Engineer: The target, a death-on-curing family protein from Methanomethylovorans, is: MIEATIDHLIQYKLSPLKTVFANATIALHTITTAHAFFDGNKRTAFALADVILRNGGYKIVADKNTTKKMLITVAEYKMSVEEIDEWIRRNTAEL

The starting 86-residue minibinder is: MIRRFEVKIEKIILNVEVDEDGDIIIELEDKNFEITEDNLAKLYGAVYMAVHKAENGVMPSLEVYEEQVKFARKLLRKFLRKLRGR

In silico complex, binder last:
């Protein structure tokens, strides 16, 4: 049984925030930084993060250019998990 | 013209809307969907299929879905191992 592996990520001290934000951050980071599938991985990873956020009552409100720049930065390994979490929080609104 | 369609794979139902600018909004129908390592990998696979259909007009085969799920599961396991072990 994969015992609450996502829950372990929620408990790490770098992001004391709600489960939905941690899950969106993990999805975005792990998939966007994968070199094996650089062709559509960023878009799918971002869409997944957005689905998770919407399922939890939030939506991403950043414009397309800001979003694209962030995704490139993540793919180049220039954003930590904490920085991605902070970006997501700064760029979301309640539904 | 706004396009709307549904992607249903296994028990995951995604409601997809593509606006006139080409922006894609995807919503998971099950509001009680619990994020676990396995469910997140399957959700990635379903979202991959939805995005591909929104952009290209056709959905890939279920074999492609299964490949994407395996890819996501592998990445999530690798990532989670790093967080726990260090």
């Amino acid at each position: 049984m994969i015992e609450a592996t996502i829950d372990h990520l929620i408990q790490y001290k770098l992001s004391p925030l709600k489960t939905v934000f941690a899950n969106a951050t993990i999805a975005l980071h792990t998939i966007t930084t994968a070199h094996a599938f650089f062709d559509g991985n960023k878009r799918t990873a971002f869409a997944l993060a957005d689905v998770i956020l919407r399922n939890g009552g939030y939506k991403i409100v950043a414009d397309k250019n800001t979003t694209k720049k962030m995704l490139i930065t993540v793919a180049e390994y220039k954003m930590s998990v904490e920085e991605i979490d902070e970006w997501i929080r700064r760029n979301t609104a309640e539904l | 013209m706004i396009r709307r369609f549904e992607v249903k794979i296994e028990k995951i139902i995604l409601n997809v809307e593509v606006d006139e600018d080409g922006d894609i909004i995807i919503e998971l129908e099950d509001k009680n969907f619990e994020i676990t390592e396995d469910n997140l990998a399957k959700l990635y696979g379903a979202v991959y299929m939805a995005v591909h259909k929104a952009e290209n007009g056709v959905m890939p085969s279920l074999e492609v879905y299964e490949e994407q799920v395996k890819f996501a599961r592998k990445l999530l396991r690798k990532f989670l191992r790093k967080l726990r072990g260090r």

Where does it sit?

Analyst: Two binder helices and a strand cover a helical target surface, with hydrophobic Ile31, Leu48 and Val51 bordered by Arg43, Arg54 and Lys64. Every structure and effect here comes from comparing computed predictions, with nothing measured. Replacements are always in the binder, and the residues they touch belong to the target.

Engineer: Take D23N, E37D and L80V. Asp23 forms a salt bridge with target Lys64, Glu37 touches Ile2, and Leu80 touches Leu9. Is this mutant predicted to bind worse than the start?

Analyst: No, it is equivalent. All three contacts fade or vanish, so they seem dispensable. The start remains the incumbent.

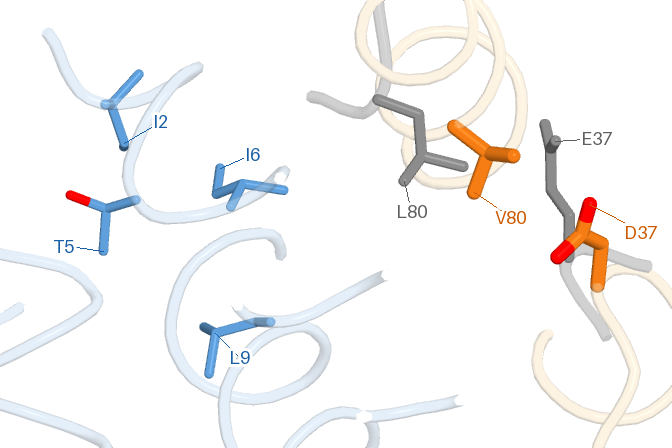
L80V and E37D near target Ile2 and Leu9, with old side chains gray, new ones orange and target residues blue. These views use one predicted model apiece and draw its polar contacts as dashes; the text counts only contacts that most of the models share.

Engineer: Binder Leu28 grazes target Val51 and Asn55, Leu40 meets Leu48, and Tyr48 meets Thr44. Do L28F, L40N and Y48V cost us anything?

Analyst: Yes, much predicted binding is lost. The binder shifts: Phe28 packs closer, but Asn40 loses contact and Val48 moves to target Phe38. Polar asparagine probably suits that hydrophobic patch poorly, though it shares suspicion with the others.

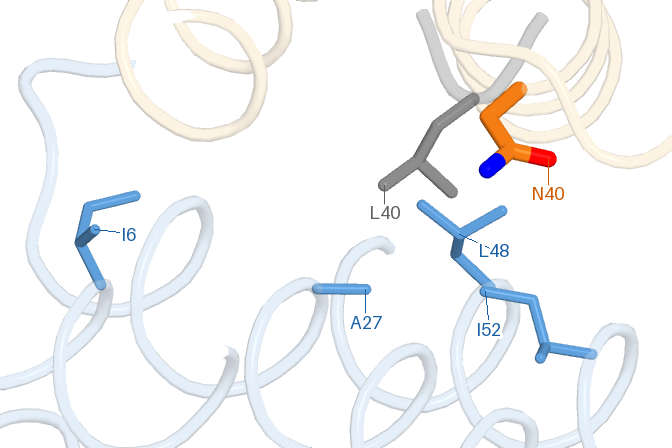
L40N with target Ala27, Leu48 and Ile52.

Engineer: Does it bind better with I24L, I26L and F71R? Binder Ile24 has no steady partner, Ile26 touches target Val51, and Phe71 touches Ala34, Phe37 and Asn41.

Analyst: No, the prediction is about the same. Leu24 skims target Arg43 and Asp50, Leu26 keeps Val51, and Arg71 finds Ala36. The ring at 71 looks optional.

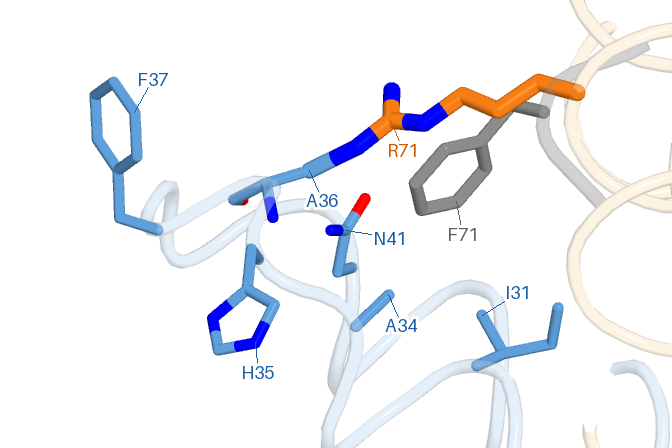
F71R with target Ala34, Ala36, Phe37 and Asn41.

Engineer: Any penalty from E37N, Y44L and E55Y? Binder Glu37 touches target Ile2, Tyr44 spans Ile31, Thr44 and Leu48, and Glu55 pairs with Arg43.

Analyst: Yes, a predicted penalty. Asn37 only brushes Ile2, Leu44 misses Thr44, and Tyr55 lies against Arg43 without a salt bridge. Lost reach or lost charge could explain it.

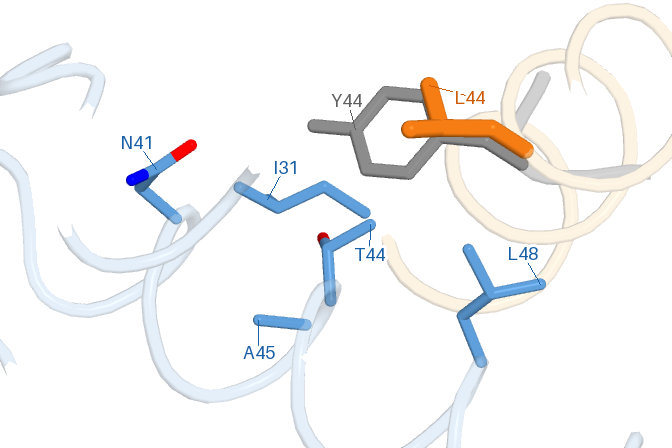
Y44L with target Ile31, Thr44 and Leu48.

Engineer: Binder Leu40, Tyr48 and Leu83 contact target Leu48, Thr44 and Leu9, respectively. Is it a worse binder after L40W, Y48R and L83A?

Analyst: No, it is expected to bind about the same. Trp40 adds target Ile26, Ala27 and Ile31, while Arg48 and Ala83 keep the old partners. There is apparently room at 40, but filling it brings no net gain here.

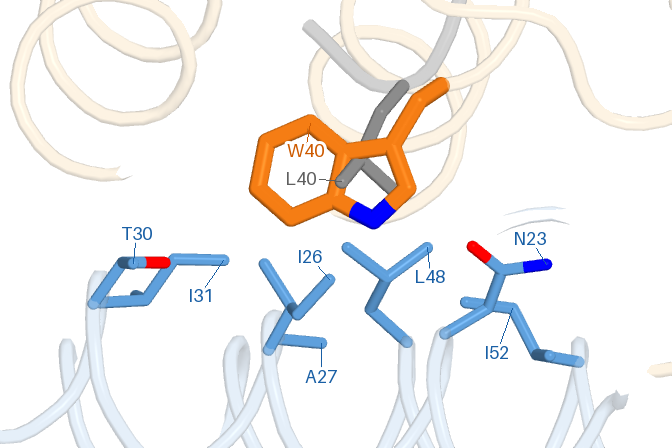
L40W with target Ile26, Ala27, Ile31 and Leu48.

Engineer: Is the E37A, L43K, F79M mutant worse than the incumbent? Binder Glu37 touches target Ile2, Leu43 sits on Leu48 and Val51, and Phe79 covers Ile26, His29, Thr30 and Val81.

Analyst: Yes, far worse in the prediction, which cannot place the binder reliably. With no contacts to read, I can only suspect the cost of burying lysine's charge against two hydrophobic residues.

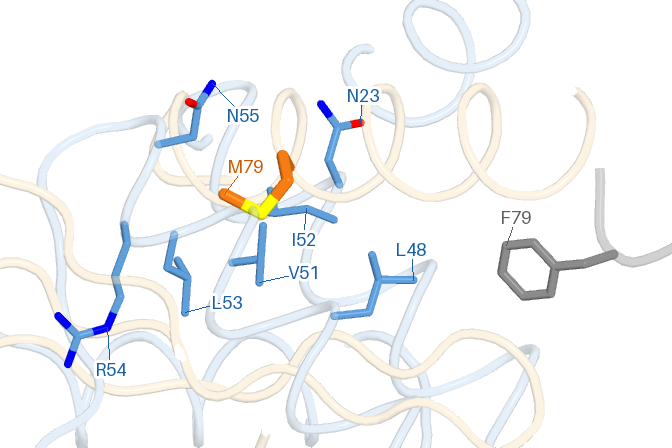
The mutant carrying F79M, laid onto the earlier pose, with target Leu48, Val51 and Ile52.

Engineer: Do L43R, V51T and L75R cost anything? Binder Leu43 rests on target Leu48 and Val51, the binder's own Val51 grazes Ala47, and Leu75 contacts Ile31 and Ala34.

Analyst: Yes, predicted binding falls sharply. Binder Arg43 hardly reaches Leu48, and Thr51 makes only glancing contact. Arg75 hydrogen-bonds to target Thr33 and the Thr30 backbone, but two salt bridges disappear elsewhere. Charge at binder position 43 is again a suspect.

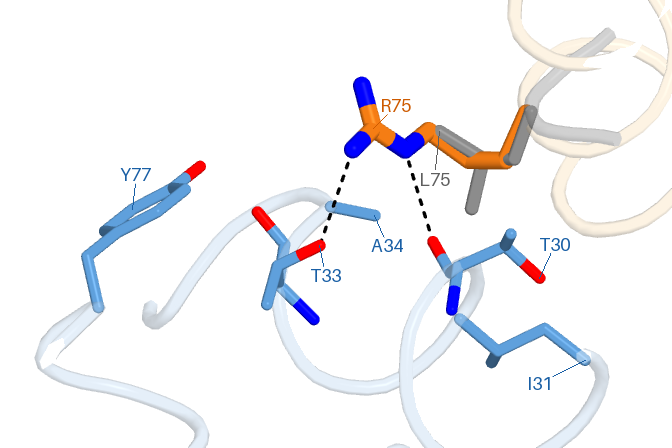
L75R with target Thr30, Thr33 and Ala34.

Engineer: Binder Ile25 lies against target Arg54, loop residue Ile35 touches Asn23, and Met49 has no lasting contact. Is binding better with I25R, I35F and M49L?

Analyst: No, about the same as modelled. Phe35 extends to target Ile52 and Asn55, while Leu49 stays clear. Arg25 puts like charge beside Arg54, which loses its salt bridge to binder Glu27. These effects may cancel.

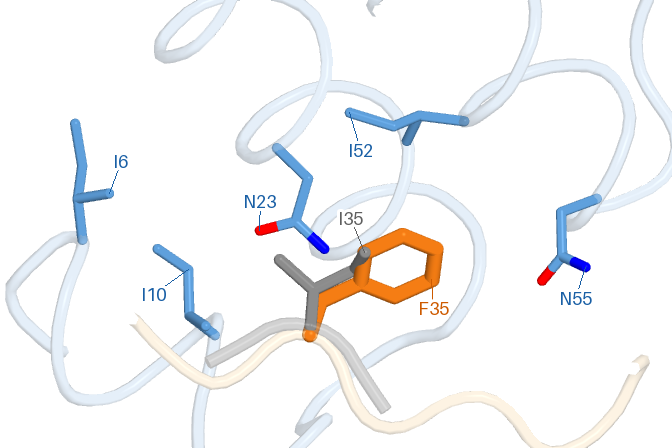
I35F with target Asn23, Ile52 and Asn55.

Engineer: Any penalty from I35Y, E67R and L76F? Binder Ile35 touches target Asn23, Glu67 has no steady partner, and Leu76 touches Thr30.

Analyst: None; it's a predicted bonus, and this becomes the incumbent. Tyr35 packs against target Asn23 and Ile52 and hydrogen-bonds to Asn55, as does the backbone of binder Leu28. Phe76 spreads over Ala27, Thr30 and Ile31, while Arg67 stays clear. The two rings probably fill the surface better, but their shares can't be separated.

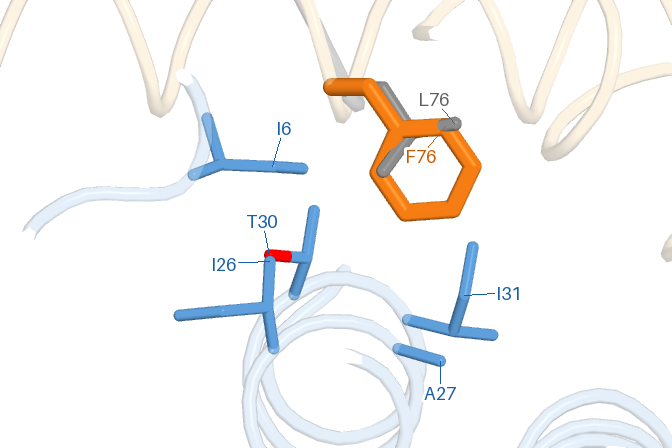
L76F with target Ala27, Thr30 and Ile31.

Engineer: On the second helix, Phe71 now touches target Asn41, Leu75 touches Ile31 and Ala34, and Phe79 touches Ile26, His29 and Val81. Is it a worse binder after F71L, L75A and F79M?

Analyst: No, it is predicted to bind better, so all three carry forward. Leu71 loses contact, Ala75 keeps little, Met79 lies on target His29 and Thr30, and binder Leu83 gains Ile26. The contacts don't readily explain the gain; smaller side chains may let the helix settle.

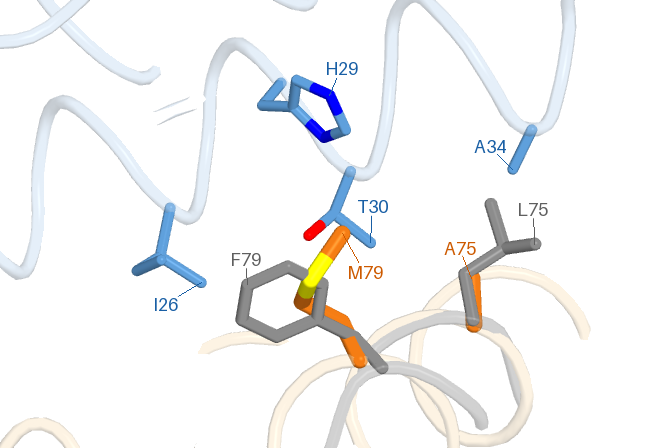
F79M and L75A near target His29, Thr30 and Ala34, with the old binder laid onto the new pose.

Engineer: Is the I26M, F76G, L80I mutant worse than this incumbent? Binder Ile26 meets target Val51, Phe76 covers Ala27, Thr30 and Ile31, and Leu80 brushes the target's Ile26.

Analyst: Yes, it is computed to be worse. Met26 keeps Val51, but Gly76 only skims Thr30, Ile80 loses touch and the binder moves. Glycine likely leaves a gap and loosens the helix.

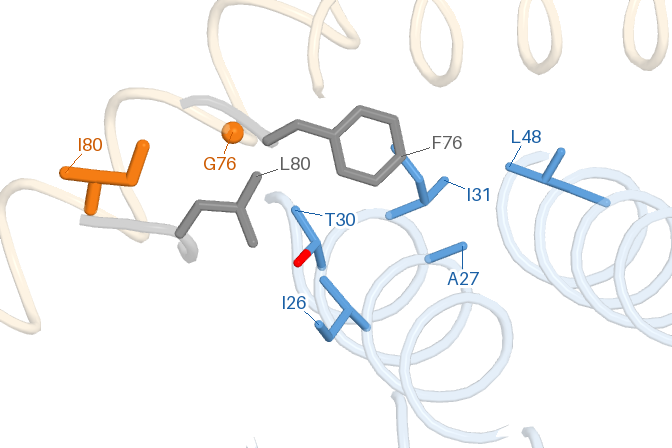
F76G and L80I with target Ile26, Ala27, Thr30 and Ile31.

Engineer: Do V51A, A75F and M79E cost anything? Binder Val51 grazes target Arg43, Thr44 and Ala47, Ala75 grazes Thr30 and Ala34, and Met79 contacts His29 and Thr30.

Analyst: No cost; predicted binding holds. Ala51 loses contact, Phe75 reaches target Ala34, Phe37 and Phe38, and Glu79 hydrogen-bonds to His29. Positions 75 and 79 seem accommodating.

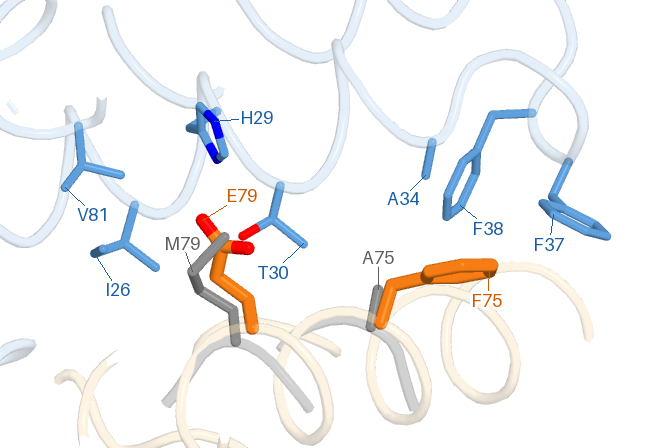
M79E and A75F with target His29, Thr30, Ala34, Phe37 and Phe38.

Engineer: Binder Leu28 holds target Asn55 through packing and a backbone hydrogen bond, Tyr44 spans Ile31, Thr44 and Leu48, and Tyr48 meets Thr44. Is binding better with L28R, Y44R and Y48E?

Analyst: No, it is predicted to be far worse, with no dependable placement. Three new charges plausibly disrupt the packing, but none can be singled out.

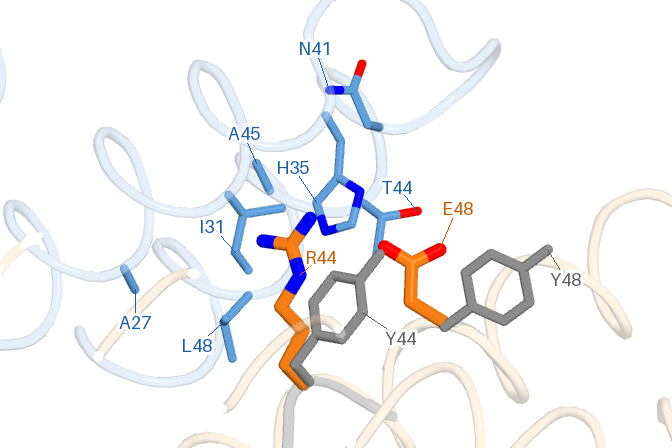
Y44R and Y48E laid onto the earlier pose, with target Ile31, Thr44 and Leu48.

Engineer: Any penalty from E27R, Y35D and Y44R? Binder Glu27 brushes target Arg54, Tyr35 engages Asn23, Ile52 and Asn55, and Tyr44 covers Ile31, Thr44 and Leu48.

Analyst: Yes, a large predicted penalty. Arg27 faces like-charged Arg54. Asp35 hydrogen-bonds to Asn23 but abandons Ile52 and Asn55, and two backbone bonds to Asn55 go too. Arg44 keeps its partners and adds Phe37 and a hydrogen bond to Asn41, which probably can't repay putting charge on a hydrophobic patch.

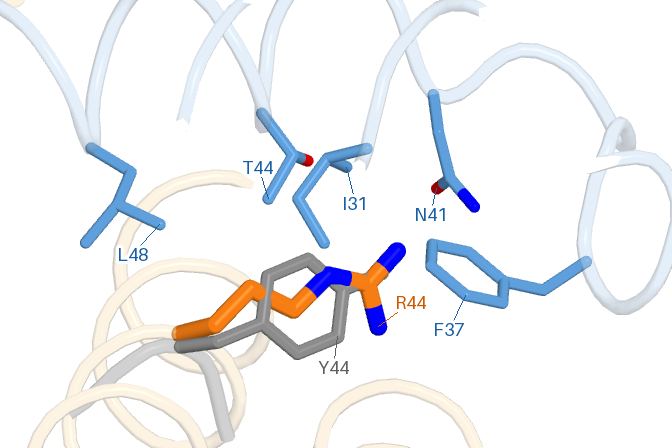
Y44R with target Ile31, Phe37, Asn41, Thr44 and Leu48.

Engineer: Is it a worse binder after Y35F, M59L and A75P? Binder Tyr35 hydrogen-bonds to target Asn55 beside Asn23 and Ile52, Met59 lacks a steady contact, and Ala75 skims Thr30 and Ala34.

Analyst: No, it is modelled to bind about the same. Phe35 packs against all three of tyrosine's partners without the hydrogen bond, suggesting the ring matters more than the hydroxyl. Leu59 stays clear, and Pro75 rests on Ala34.

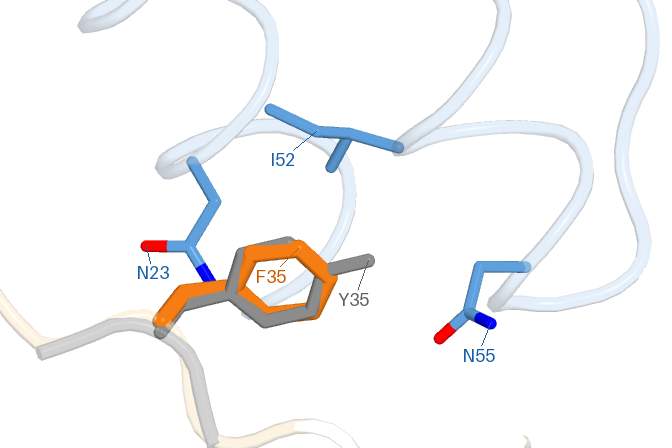
Y35F with target Asn23, Ile52 and Asn55.

Engineer: Is the L28D, A75V, F76D mutant worse? Binder Leu28 holds target Asn55, Ala75 grazes Thr30 and Ala34, and Phe76 covers Ala27, Thr30 and Ile31.

Analyst: Yes, far worse by prediction. The binder shifts, and although Val75 packs against Thr30 and Ala34, Asp28 retains only faint contact and Asp76 nothing steady. Short, charged side chains seem poor substitutes for that hydrophobic packing.

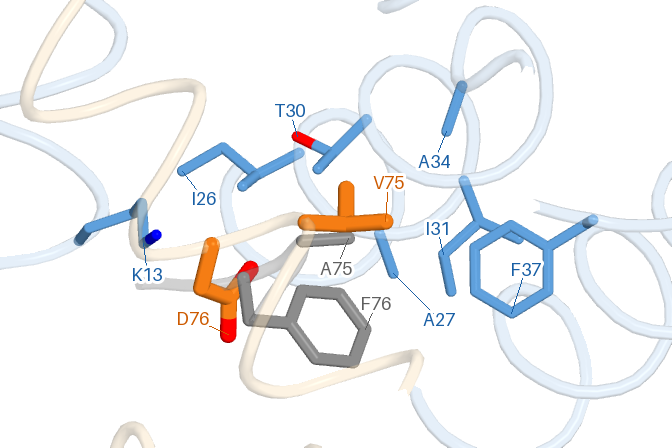
F76D and A75V with target Ala27, Thr30, Ile31 and Ala34.

Engineer: Do L43I, V47Y and L83Q cost anything? Binder Leu43 sits on target Leu48 and Val51, Val47 on Ala47 and Leu48, and Leu83 on Ile26.

Analyst: Yes, a lot of predicted binding is lost. Ile43 keeps only Leu48, Tyr47 trades Leu48 for Val51, and Gln83 makes slight contact. The binder shifts and its strand loses several contacts, perhaps pried away by the bulky tyrosine.

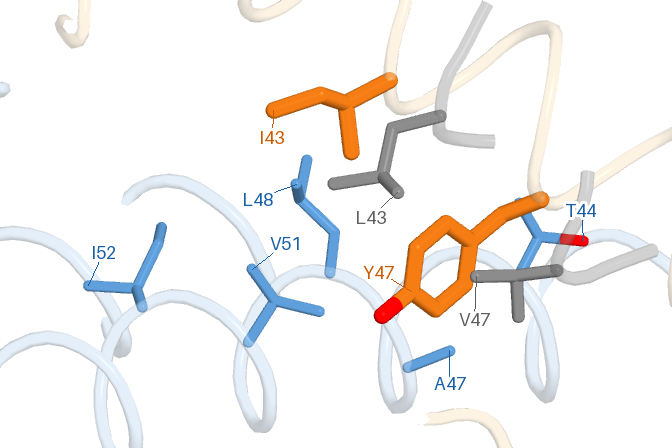
V47Y and L43I with target Ala47, Leu48 and Val51.

Engineer: Is binding better with I26W, L43I and R84F? Binder Ile26 touches target Val51, Leu43 touches Leu48 and Val51, and Arg84 now has no steady partner.

Analyst: No, worse in the prediction. Trp26 adds target Ala47 and Asp50, Ile43 keeps both partners, and Phe84 brushes Ile6, but binder Ile25 and Leu83 lose contact. Tryptophan may crowd the strand, or isoleucine's branching may fit badly at 43.

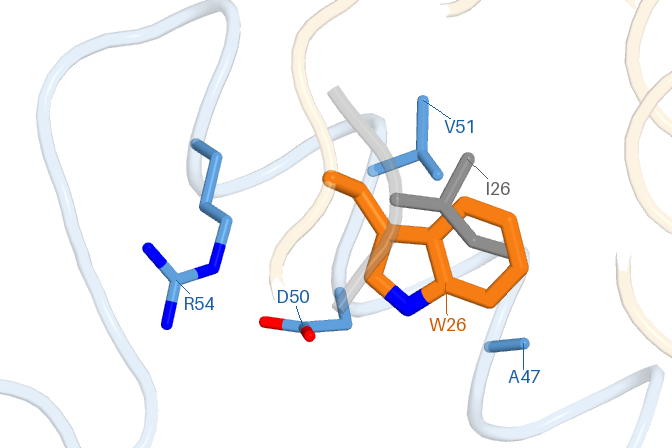
I26W with target Ala47, Asp50, Val51 and Arg54.

Engineer: Which design comes out best?

Analyst: The incumbent carrying I35Y, E67R, F71L, L75A, L76F and F79M, which has a confidently modelled interface and better predicted binding than the start: MIRRFEVKIEKIILNVEVDEDGDIIIELEDKNFEYTEDNLAKLYGAVYMAVHKAENGVMPSLEVYERQVKLARKAFRKMLRKLRGR

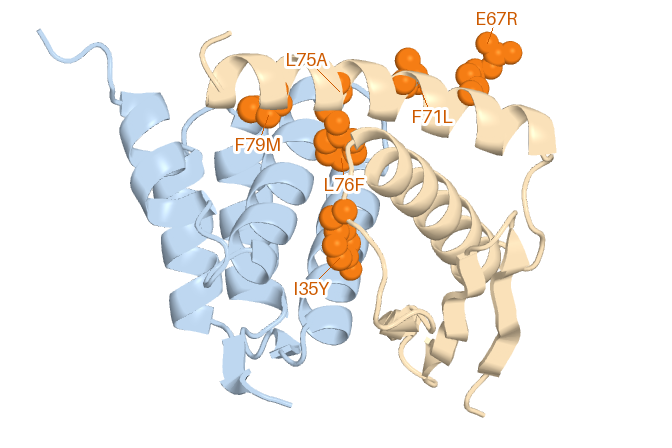
The final complex, target pale blue and binder pale orange, with side chains that differ from the start as orange spheres.

Engineer: What does this target want from a binder?

Analyst: The predictions favor a hydrophobic center, with binder Leu43, Tyr44 and compact Val47 around target Leu48, and a medium-sized hydrophobic residue at 26 against Val51. They favor aromatic rings at 35, beside target Asn23 and Ile52, and at 76, over Ala27, Thr30 and Ile31. Binder Leu28 holds target Asn55, and Glu55 supplies a charge partner for Arg43, while 71, 75 and 79 accept varied side chains.

Since replacements come in groups, individual blame remains an inference. Still, the predictions argue against charge at binder positions 28, 35, 43, 44 and 76, glycine at 76, and large rings at 26 or 47.